The target is the sulfate transporter/antisigma-factor antagonist STAS from Pseudobacteroides.

Target sequence: MDRTNSSDIILITNTVHGNNLTICFSGYLVYQNSGLAKEKLNENYKDSDGYILDFSKVTRIDSTGFGLILNFMSKKPKNSPVVAVVCDEFIMELFKITKIDRLVPLCSSIDEALKLISK

Starting minibinder: MLEELKEIFETFIYLMLDLVREFIREVKKTTKDPEEREKLTEIFLKHMKEFAKEMEKNFNKIVERIKEEEN

Modelled complex:
């Protein structure tokens, strides 16, 4: 009965920027939808030379949402760099509090991500 | 970097415990029947335990990748 709840709001899509697979997250990455989010991420995942994880449209994230990032990092090809796009200062602070920013470099736009990932 | 990865995992575990505490508070507010509260809590804790095991496996894979890159 919670399917119309705000916790059901999650959209995951993909596109290509240069030689990188960009995975776009939109809405909530929280425990209430973590199973669905994992399914949608798997549907949008492909092996790639590099990855941009775009969180610019994410408005809420909890430990299960950050766990999704750990799952991704464990499954991607070994030598494929990953950068994350985070625009909202509150969400960015959450990445820093969890210290995920020490595992995945953060930037504020796709353009910055493309420069960072090519270094 | 391995020490930083340990900190990341420890912080993750701490946040998972906070999520469990938050869930228990919310189910007490929204579910009046004590038996139903116990059932919902058991289901949630089972899923969180499975989630924690998966995250430990994922964390160990990330550690292995970092060790290989540093060598």
């Amino acid at each position: 009965m919670d399917r119309t709840n705000s916790s059901d709001i999650i959209l995951i899509t993909n596109t290509v920027h240069g030689n990188n697979l960009t995975i776009c997250f939109s809405g909530y990455l929280v425990y209430q939808n973590s199973g669905l989010a994992k399914e949608k991420l798997n549907e949008n995942y492909k092996d790639s030379d590099g990855y941009i994880l775009d969180f610019s449209k994410v408005t809420r994230i909890d430990s299960t949402g950050f766990g999704l990032i750990l799952n991704f990092m464990s499954k991607k090809p070994k030598n494929s760099p990953v950068v994350a796009v985070v625009c909202d200062e509150f969400i960015m602070e959450l990445f820093k509090i969890t210290k995920i920013d020490r595992l995945v470099p953060l930037c504020s736009s796709i353009d910055e991500a493309l420069k960072l990932i090519s270094k | 970097m391995l020490e930083e990865l340990k900190e990341i995992f420890e912080t993750f575990i701490y946040l998972m415990l906070d999520l469990v505490r938050e869930f228990i508070r919310e189910v007490k507010k929204t579910t009046k029947d004590p038996e139903e509260r116990e059932k919902l809590t058991e289901i949630f804790l089972k899923h969180m335990k499975e989630f924690a095991k998966e995250m430990e496996k994922n964390f160990n894979k990330i550690v292995e990748r970092i060790k290989e890159e540093e060598n």

All structures here were predicted, and every change in binding was estimated from them by a computational model rather than measured.

## Mutant 1: position 44

Phe44, in the binder's second helix, lay against the target's loop residue Tyr31 and was changed to Trp. The mutant ranked lower than the parent sequence (the best design so far) and was discarded. It could not be placed reliably on the target, perhaps because the larger ring fitted poorly beside Tyr31.

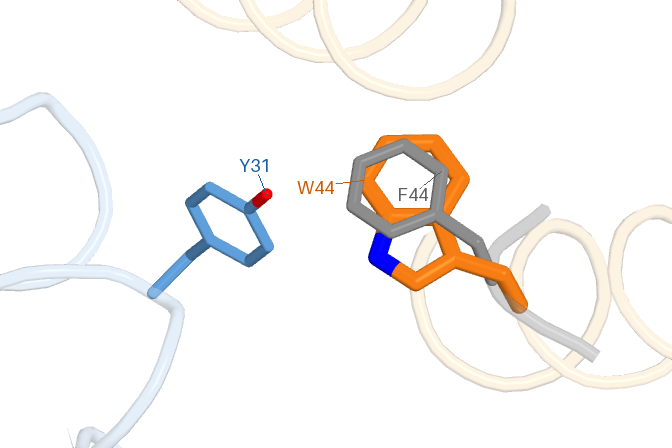
Phe44 to Trp near Tyr31, with the old side chain gray, the new one orange and the target's residues blue. The close-ups each come from a single predicted structure, whose polar contacts are dashed; the description keeps to bonds found in a majority of the models.

## Mutant 2: position 47

One turn along that helix, His47, which had no persistent target contact, went to Asp. Computed binding went up, and the mutant became the parent sequence. Asp47 rested against the target's Tyr31 and hydrogen-bonded to it. A carboxylate is a good acceptor for a tyrosine hydroxyl, which probably explained the gain, although the binder's Ile62 lost touch with the target's Leu70.

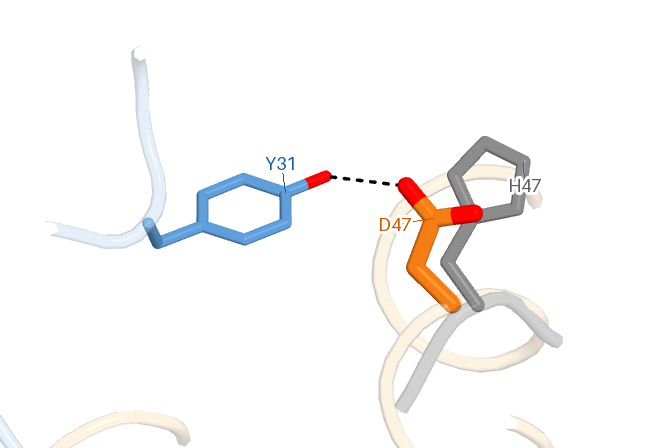
His47 to Asp beside the target's Tyr31.

## Mutant 3: positions 12, 47, 55 and 69

The changes were Phe12 to Arg, Asp47 to Ser, Met55 to Leu and Glu69 to Leu. Phe12, in the first helix, and Met55 had covered the target's helical residues Gly67 and Leu70; Asp47 had bonded to Tyr31, and Glu69 had no regular partner.

The mutant scored far below the parent sequence, with no dependable binding position. A charge against a nonpolar patch and a lost Tyr31 bond were both plausible causes.

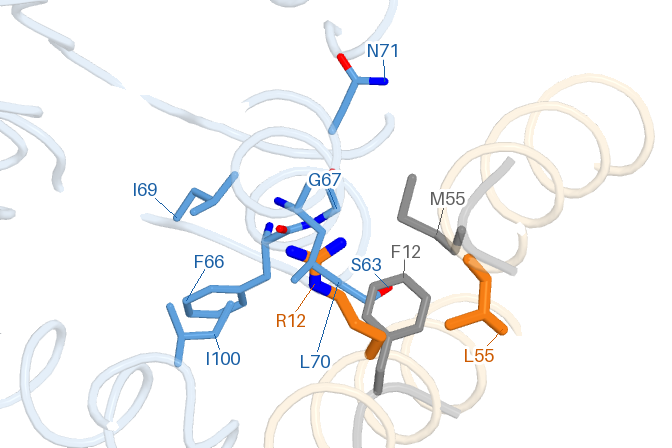
Phe12 to Arg and Met55 to Leu, overlaid on the earlier design's pose near the target's Phe66, Gly67 and Leu70.

## Mutant 4: positions 2, 14, 55 and 58

Leu2 to Ile and Tyr14 to Lys, both without steady target contacts, accompanied Met55 to Tyr and Asn58 to Asp. Met55 had lain over the target's Gly67 and Leu70, and Asn58 had touched Asn71 and hydrogen-bonded to Ser74.

This combination ranked higher, and all four changes were kept. Tyr55 covered the same patch, while Asp58 bonded to both Asn71 and Ser74 and reached Leu70. The added bond may have helped offset the binder's Phe12 leaving Gly67 and Leu70, but no change was tested alone.

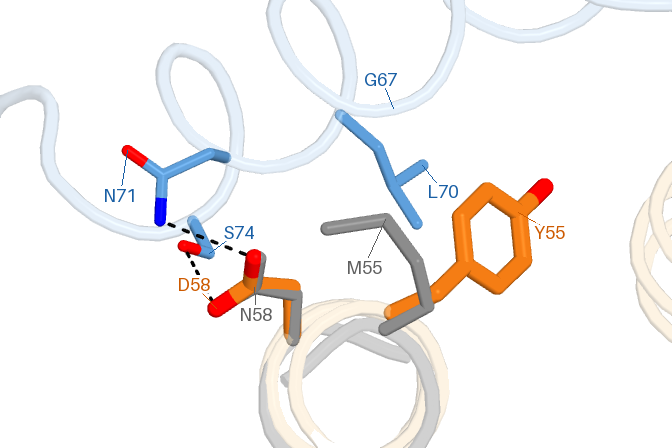
Asn58 to Asp and Met55 to Tyr along the target's Gly67, Leu70, Asn71 and Ser74.

## Mutant 5: positions 8 and 54

Ile8, which nestled against the target's Lys99 and Leu103, went to Asn. Glu54, salt-bridged to the target's Lys38, went to Lys. Computed binding fell sharply, and no credible complex emerged. Either the loss of nonpolar packing or the positive charge facing Lys38 could have been responsible.

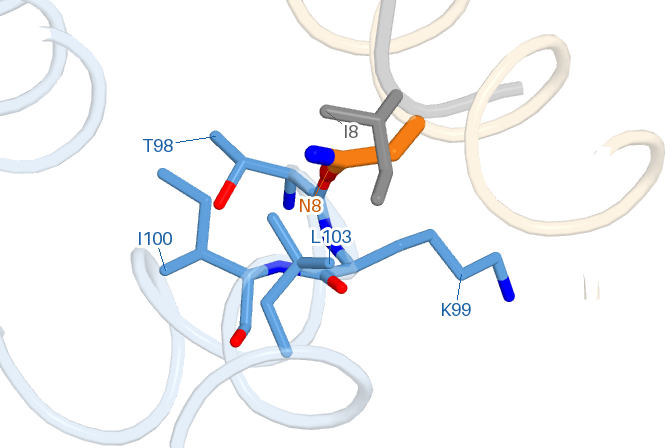
Ile8 to Asn near the target's Lys99, Ile100 and Leu103.

## Mutant 6: positions 19, 43, 44 and 58

This mutant combined Leu19 to Asp, Ile43 to Lys, Phe44 to His and Asp58 to Ser. Leu19 had touched the target's Tyr31 and Asp62, Phe44 had leaned on Tyr31, and Ile43 had grazed it. Asp58 had bonded to Asn71 and Ser74.

It scored above the parent sequence and replaced it. Asp19 hydrogen-bonded to the target's Ser63, including its backbone, despite the like charge of nearby Asp62. Lys43 and His44 kept the old contacts, Ser58 retained the Asn71 bond, and the binder's Phe12 gained Phe66 and Leu70. Exposed backbone amides at the start of a helix welcome a carboxylate, so Asp19 may have contributed.

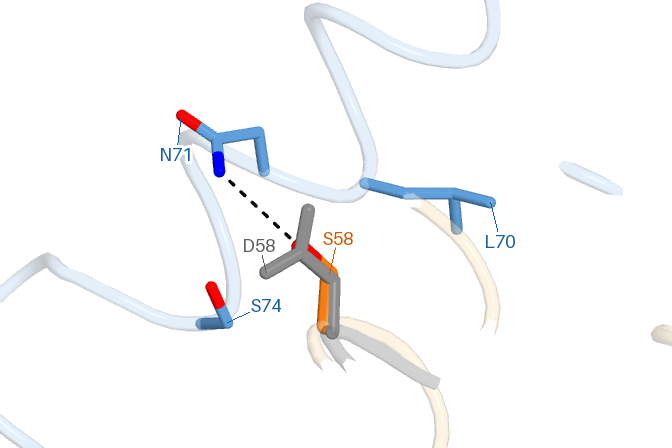
Asp58 to Ser beside the target's Leu70, Asn71 and Ser74.

## Mutant 7: positions 47, 58, 61 and 62

The second helix received Asp47 to Lys, Ser58 to Tyr, Lys61 to Tyr and Ile62 to Phe. Asp47, Ser58 and Lys61 had bonded to the target's Tyr31, Asn71 and Ser74 backbone, respectively, while Ile62 had fitted against Leu70, Met73 and Ser74.

The mutant ranked far lower, and its placement was uncertain. The clustered rings may have crowded the target helix, and lysine could not replace Asp47 as an acceptor.

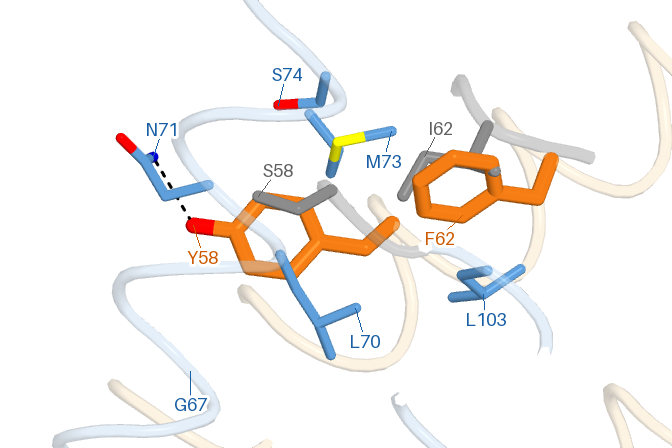
Ser58 to Tyr and Ile62 to Phe facing the target's Leu70, Asn71, Met73 and Ser74.

## Mutant 8: positions 12 and 65

Phe12 to Val was paired with Arg65 to Trp. Phe12 had spanned the target's Ser63, Phe66, Gly67 and Leu70. Arg65 had bonded to the backbone of Met73, Ser74 and Lys76, close to the positive charge of Lys76.

Computed binding was essentially unchanged, and the parent sequence stayed. Val12 only brushed the target, while Trp65 lay against Ser74 and Lys78. New packing and less repulsion may have balanced the lost contacts.

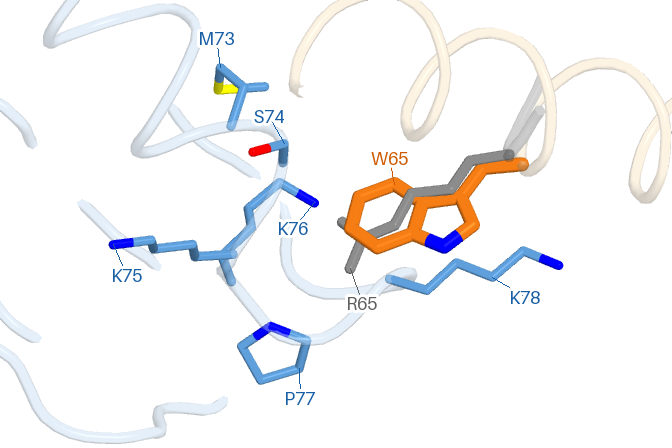
Arg65 to Trp along the target's Met73 to Lys78.

## Mutant 9: positions 12, 44, 51 and 65

Phe12 to Val and Arg65 to Trp were repeated with His44 to Phe and Phe51 to His. Both His44 and Phe51 had touched the target's Tyr31, and Phe51 also Thr64.

This version scored far below the parent sequence. Phe44 still met Tyr31, but His51 kept only Thr64, and the binder's Ile62 lost Leu70. Comparison with mutant 8 implicated the changes at 44 and 51, at least in this background, without separating them.

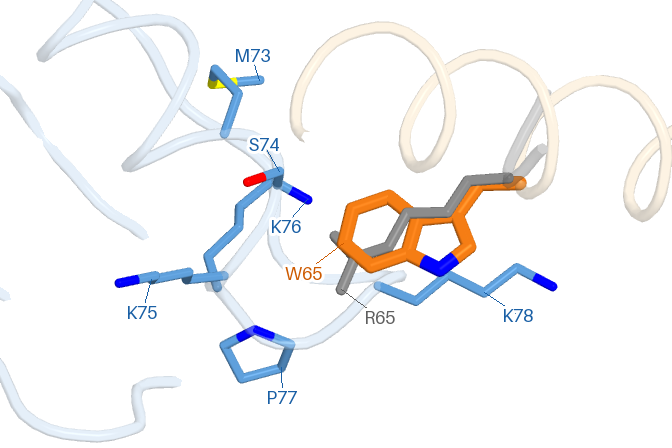
Arg65 to Trp near the target's Ser74, Lys76 and Lys78.

## Mutant 10: positions 7, 15, 19 and 65

Glu7 to Tyr, Leu15 to Gln, Asp19 to Tyr and Arg65 to Tyr came together. Glu7 had paired with the target's Lys99, Leu15 had touched Ser63 and Phe66, Asp19 had bonded to Ser63, and Arg65 to the backbone around Ser74.

Computed binding dropped steeply, leaving no trustworthy arrangement. Giving up a salt bridge, hydrogen bonds and nonpolar packing at once was probably too costly.

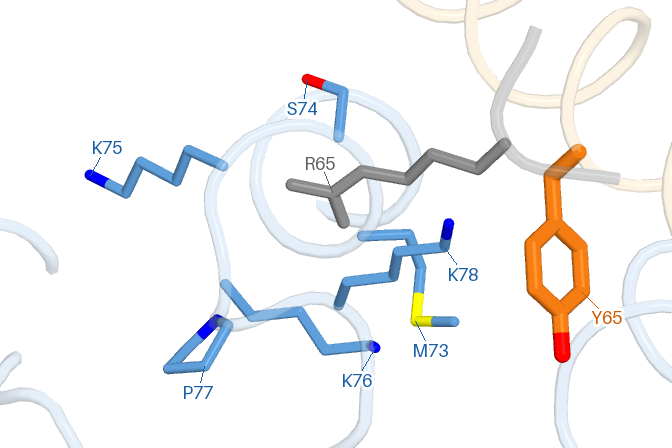
Arg65 to Tyr beside the target's Met73 to Lys78.

## Mutant 11: positions 54 and 62

Glu54, the partner of the target's Lys38, went to Gln, and Ile62, against Leu70, Met73 and Ser74, went to Tyr. The pair ranked lower. Neutral Gln54 hardly reached Lys38. Tyr62 exchanged Ser74 for Leu103, and the binder's Phe12 lost Leu70. The missing salt bridge or the extra bulk could have accounted for the decline.

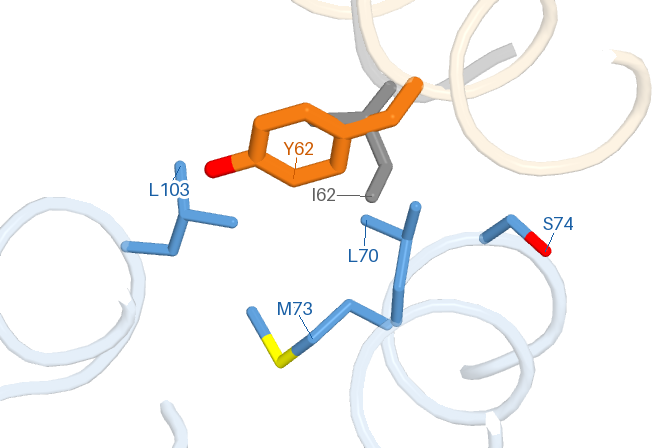
Ile62 to Tyr among the target's Leu70, Met73, Ser74 and Leu103.

## Mutant 12: positions 11 and 51

The changes were Thr11 to Ser and Phe51 to Asp. Thr11 had rested on the target's Thr98 and Lys99, and Phe51 on Tyr31 and Thr64.

The mutant scored above the parent sequence and took its place. Ser11 preserved the old contacts, while Asp51 formed a salt bridge with Arg3, near the target's amino terminus. That pairing was the likelier source of the gain, though it was not tested separately.

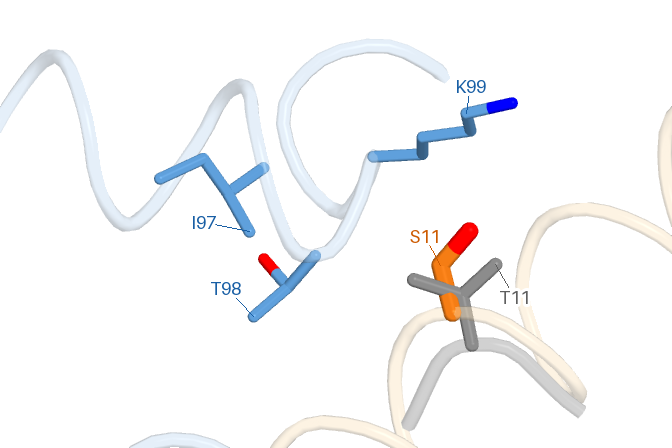
Thr11 to Ser beside the target's Ile97, Thr98 and Lys99.

## Mutant 13: positions 5, 16, 54 and 68

This mutant carried Leu5 to Met, Met16 to Gln, Glu54 to Asp and Glu68 to Asp. Leu5 had skimmed the target's Leu103, and Met16 had lain against Ser63. Glu54 had engaged Lys38 and Asn71, and Glu68 had paired with Lys78.

Computed binding went down. Met5 and Asp68 behaved much as before, but Gln16 scarcely met Ser63 and Asp54 had no lasting partner. Position 54 apparently needed reach as well as charge.

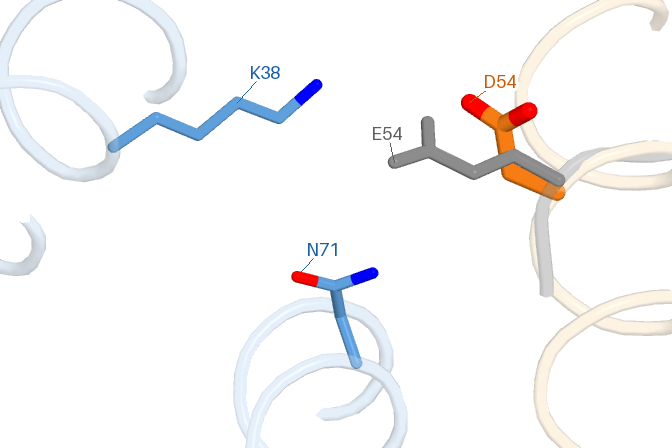
Glu54 to Asp near the target's Lys38 and Asn71.

## Mutant 14: positions 4, 5, 54 and 68

Glu4 to Arg, Leu5 to Arg, Glu54 to Val and Glu68 to Phe were combined. The glutamates had paired with the target's Arg102, Lys38 and Lys78, respectively, and Leu5 had lightly touched Leu103.

The result ranked far lower, without a convincing bound structure. Removing acids and adding arginines probably suited these positively charged sites poorly.

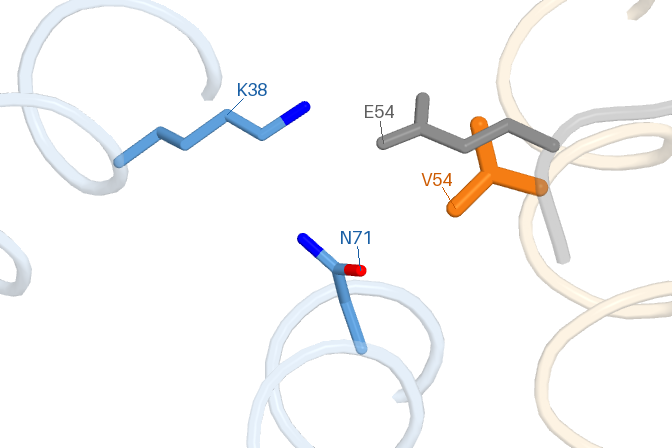
Glu54 to Val near the target's Lys38 and Asn71.

## Mutant 15: positions 16 and 65

Met16, against the target's Ser63, went to Gln, and Arg65, bonded to the backbone around Ser74, went to Trp. Computed binding went down a long way. Gln16 made only a faint contact, Trp65 lay on Ser74 and Lys78, and the binder's Glu54 lost its bridge to Lys38. Because Trp65 had been tolerated in mutant 8, the contacts did not fully explain so large a fall.

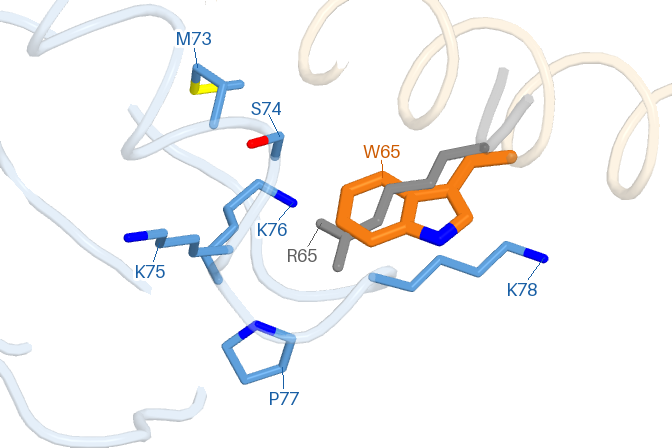
Arg65 to Trp against the target's Met73 to Lys78.

## Mutant 16: positions 16, 19, 61 and 68

The changes were Met16 to Phe, Asp19 to His, Lys61 to Arg and Glu68 to Trp. Met16 and Asp19 had engaged the target's Ser63, Lys61 had touched Ser74, and Glu68 had paired with Lys78.

The mutant scored far below the parent sequence and had no reliable position on the target. Crowding at Ser63 or the loss of the acids may have been the cause.

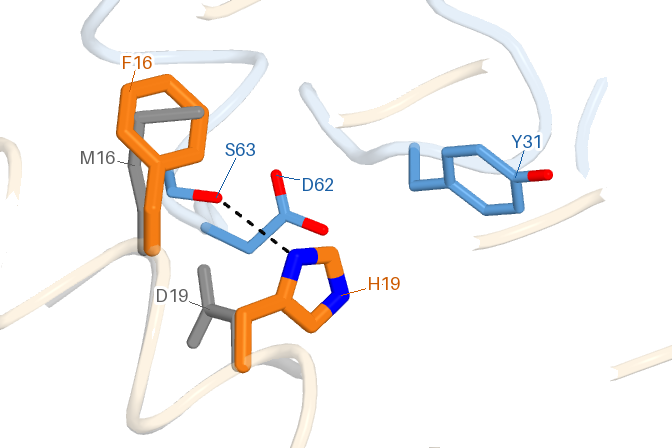
Asp19 to His and Met16 to Phe near the target's Tyr31, Asp62 and Ser63.

## Mutant 17: positions 12 and 62

Phe12 to Val returned with Ile62 to Leu. Both original residues had touched the target's Leu70, with Phe12 also covering Phe66 and Gly67, and Ile62 covering Met73 and Ser74.

The mutant ranked about level with the parent sequence, which was retained. Val12 met Leu70 and Thr98, and Leu62 kept Met73 and Ser74. This patch seemed to accept more than one nonpolar shape.

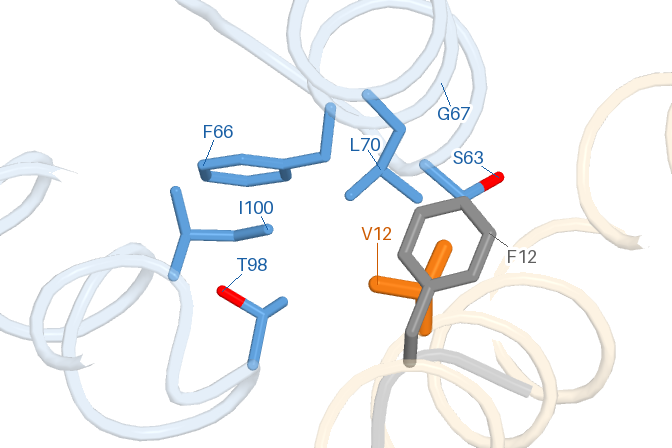
Phe12 to Val near the target's Phe66, Leu70 and Thr98.

## Mutant 18: positions 4, 7, 15 and 19

The first helix received Glu4 to Phe, Glu7 to Asp, Leu15 to Gln and Asp19 to Glu. Glu4 had paired with the target's Arg102, and Glu7 with Lys99 and Arg102. Leu15 had touched Ser63, Phe66 and Thr98, and Asp19 had bonded to Ser63.

It scored below the parent sequence. Asp7 and Glu19 preserved their bonds, but Phe4 could only lean on Arg102, and Gln15 kept just Thr98. Those losses offered the simplest explanation.

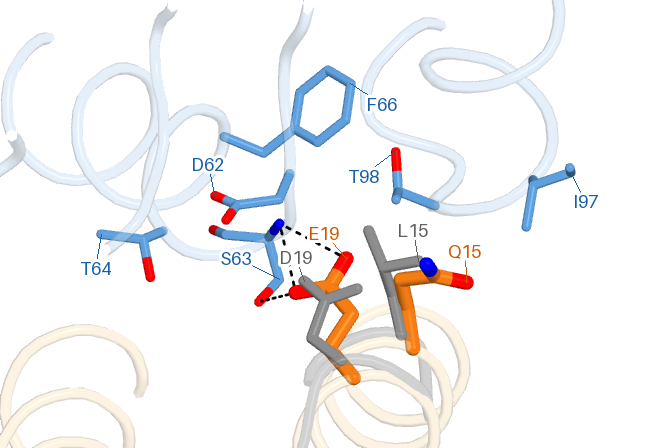
Asp19 to Glu and Leu15 to Gln near the target's Asp62, Ser63, Phe66 and Thr98.

## Mutant 19: positions 15, 43, 51 and 68

Leu15 to Ser, Lys43 to Ile, Asp51 to Thr and Glu68 to Ala were made together. Leu15 had rested on the target's Ser63, Phe66 and Thr98, and Lys43 had grazed Asp2 and Tyr31. Asp51 and Glu68 had paired with Arg3 and Lys78.

Computed binding fell far. Ser15, Ile43 and Ala68 made only glancing contacts, and Thr51 held none steadily. The lost packing and salt bridges probably added up.

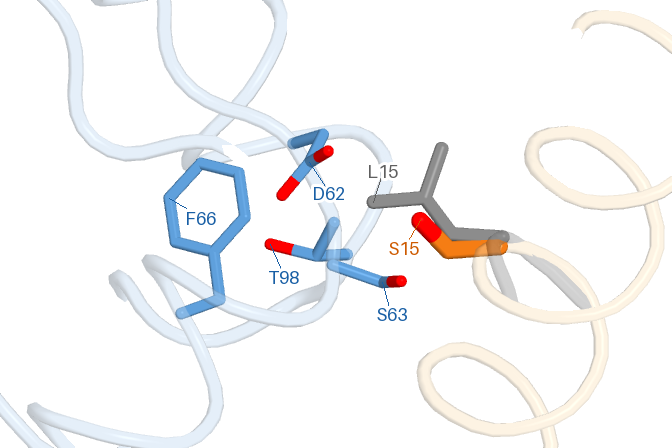
Leu15 to Ser near the target's Ser63, Phe66 and Thr98.

## The resulting design

Mutant 12, which carried forward the changes of mutants 2, 4 and 6, was the best design. It ranked far higher than the start, with a confidently predicted interface.

Final sequence: MIEELKEIFESFIKLMLDDVREFIREVKKTTKDPEEREKLTEKHLKDMKEDAKEYEKSFNKIVERIKEEEN

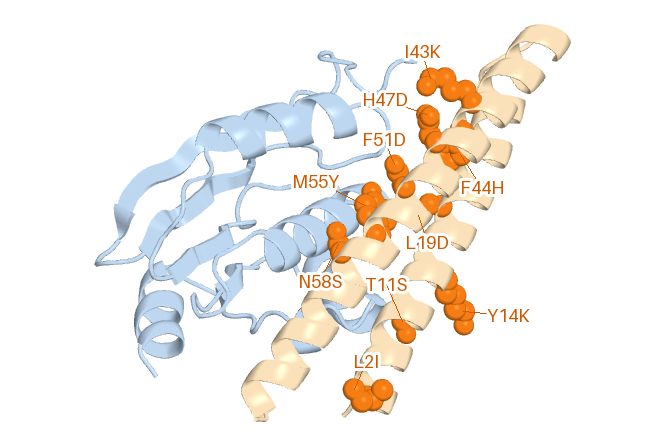
The final complex, with the target pale blue, the binder pale orange and side chains that differ from the start as orange spheres.

## What the target asks of a binder

The predictions favored a nonpolar center bordered by acids. Binder residues Ile8, Phe12, Leu15, Tyr55 and Ile62 covered the target's surface around Phe66, Gly67, Leu70, Thr98 and Leu103. Valine at 12 and leucine at 62 were tolerated together, whereas mutants with polar or charged replacements at 8, 12, 15 or 16 ranked lower.

Around that center, the favored binder set Glu4 and Glu7 against the target's Arg102 and Lys99, Asp51 against Arg3, the full length of Glu54 against Lys38, and Glu68 against Lys78. Small hydrogen-bonding side chains suited the polar sites: Asp47 for the target's Tyr31, Asp19 for Ser63, and Ser58 for Asn71 and Ser74.

The predictions argued against removing or reversing the acids, against tryptophan at binder position 44, and against rings at 19, 58 or 62. Most of these preferences rested on combined changes; only the gain from Asp47 and the loss from Trp44 were computed in isolation.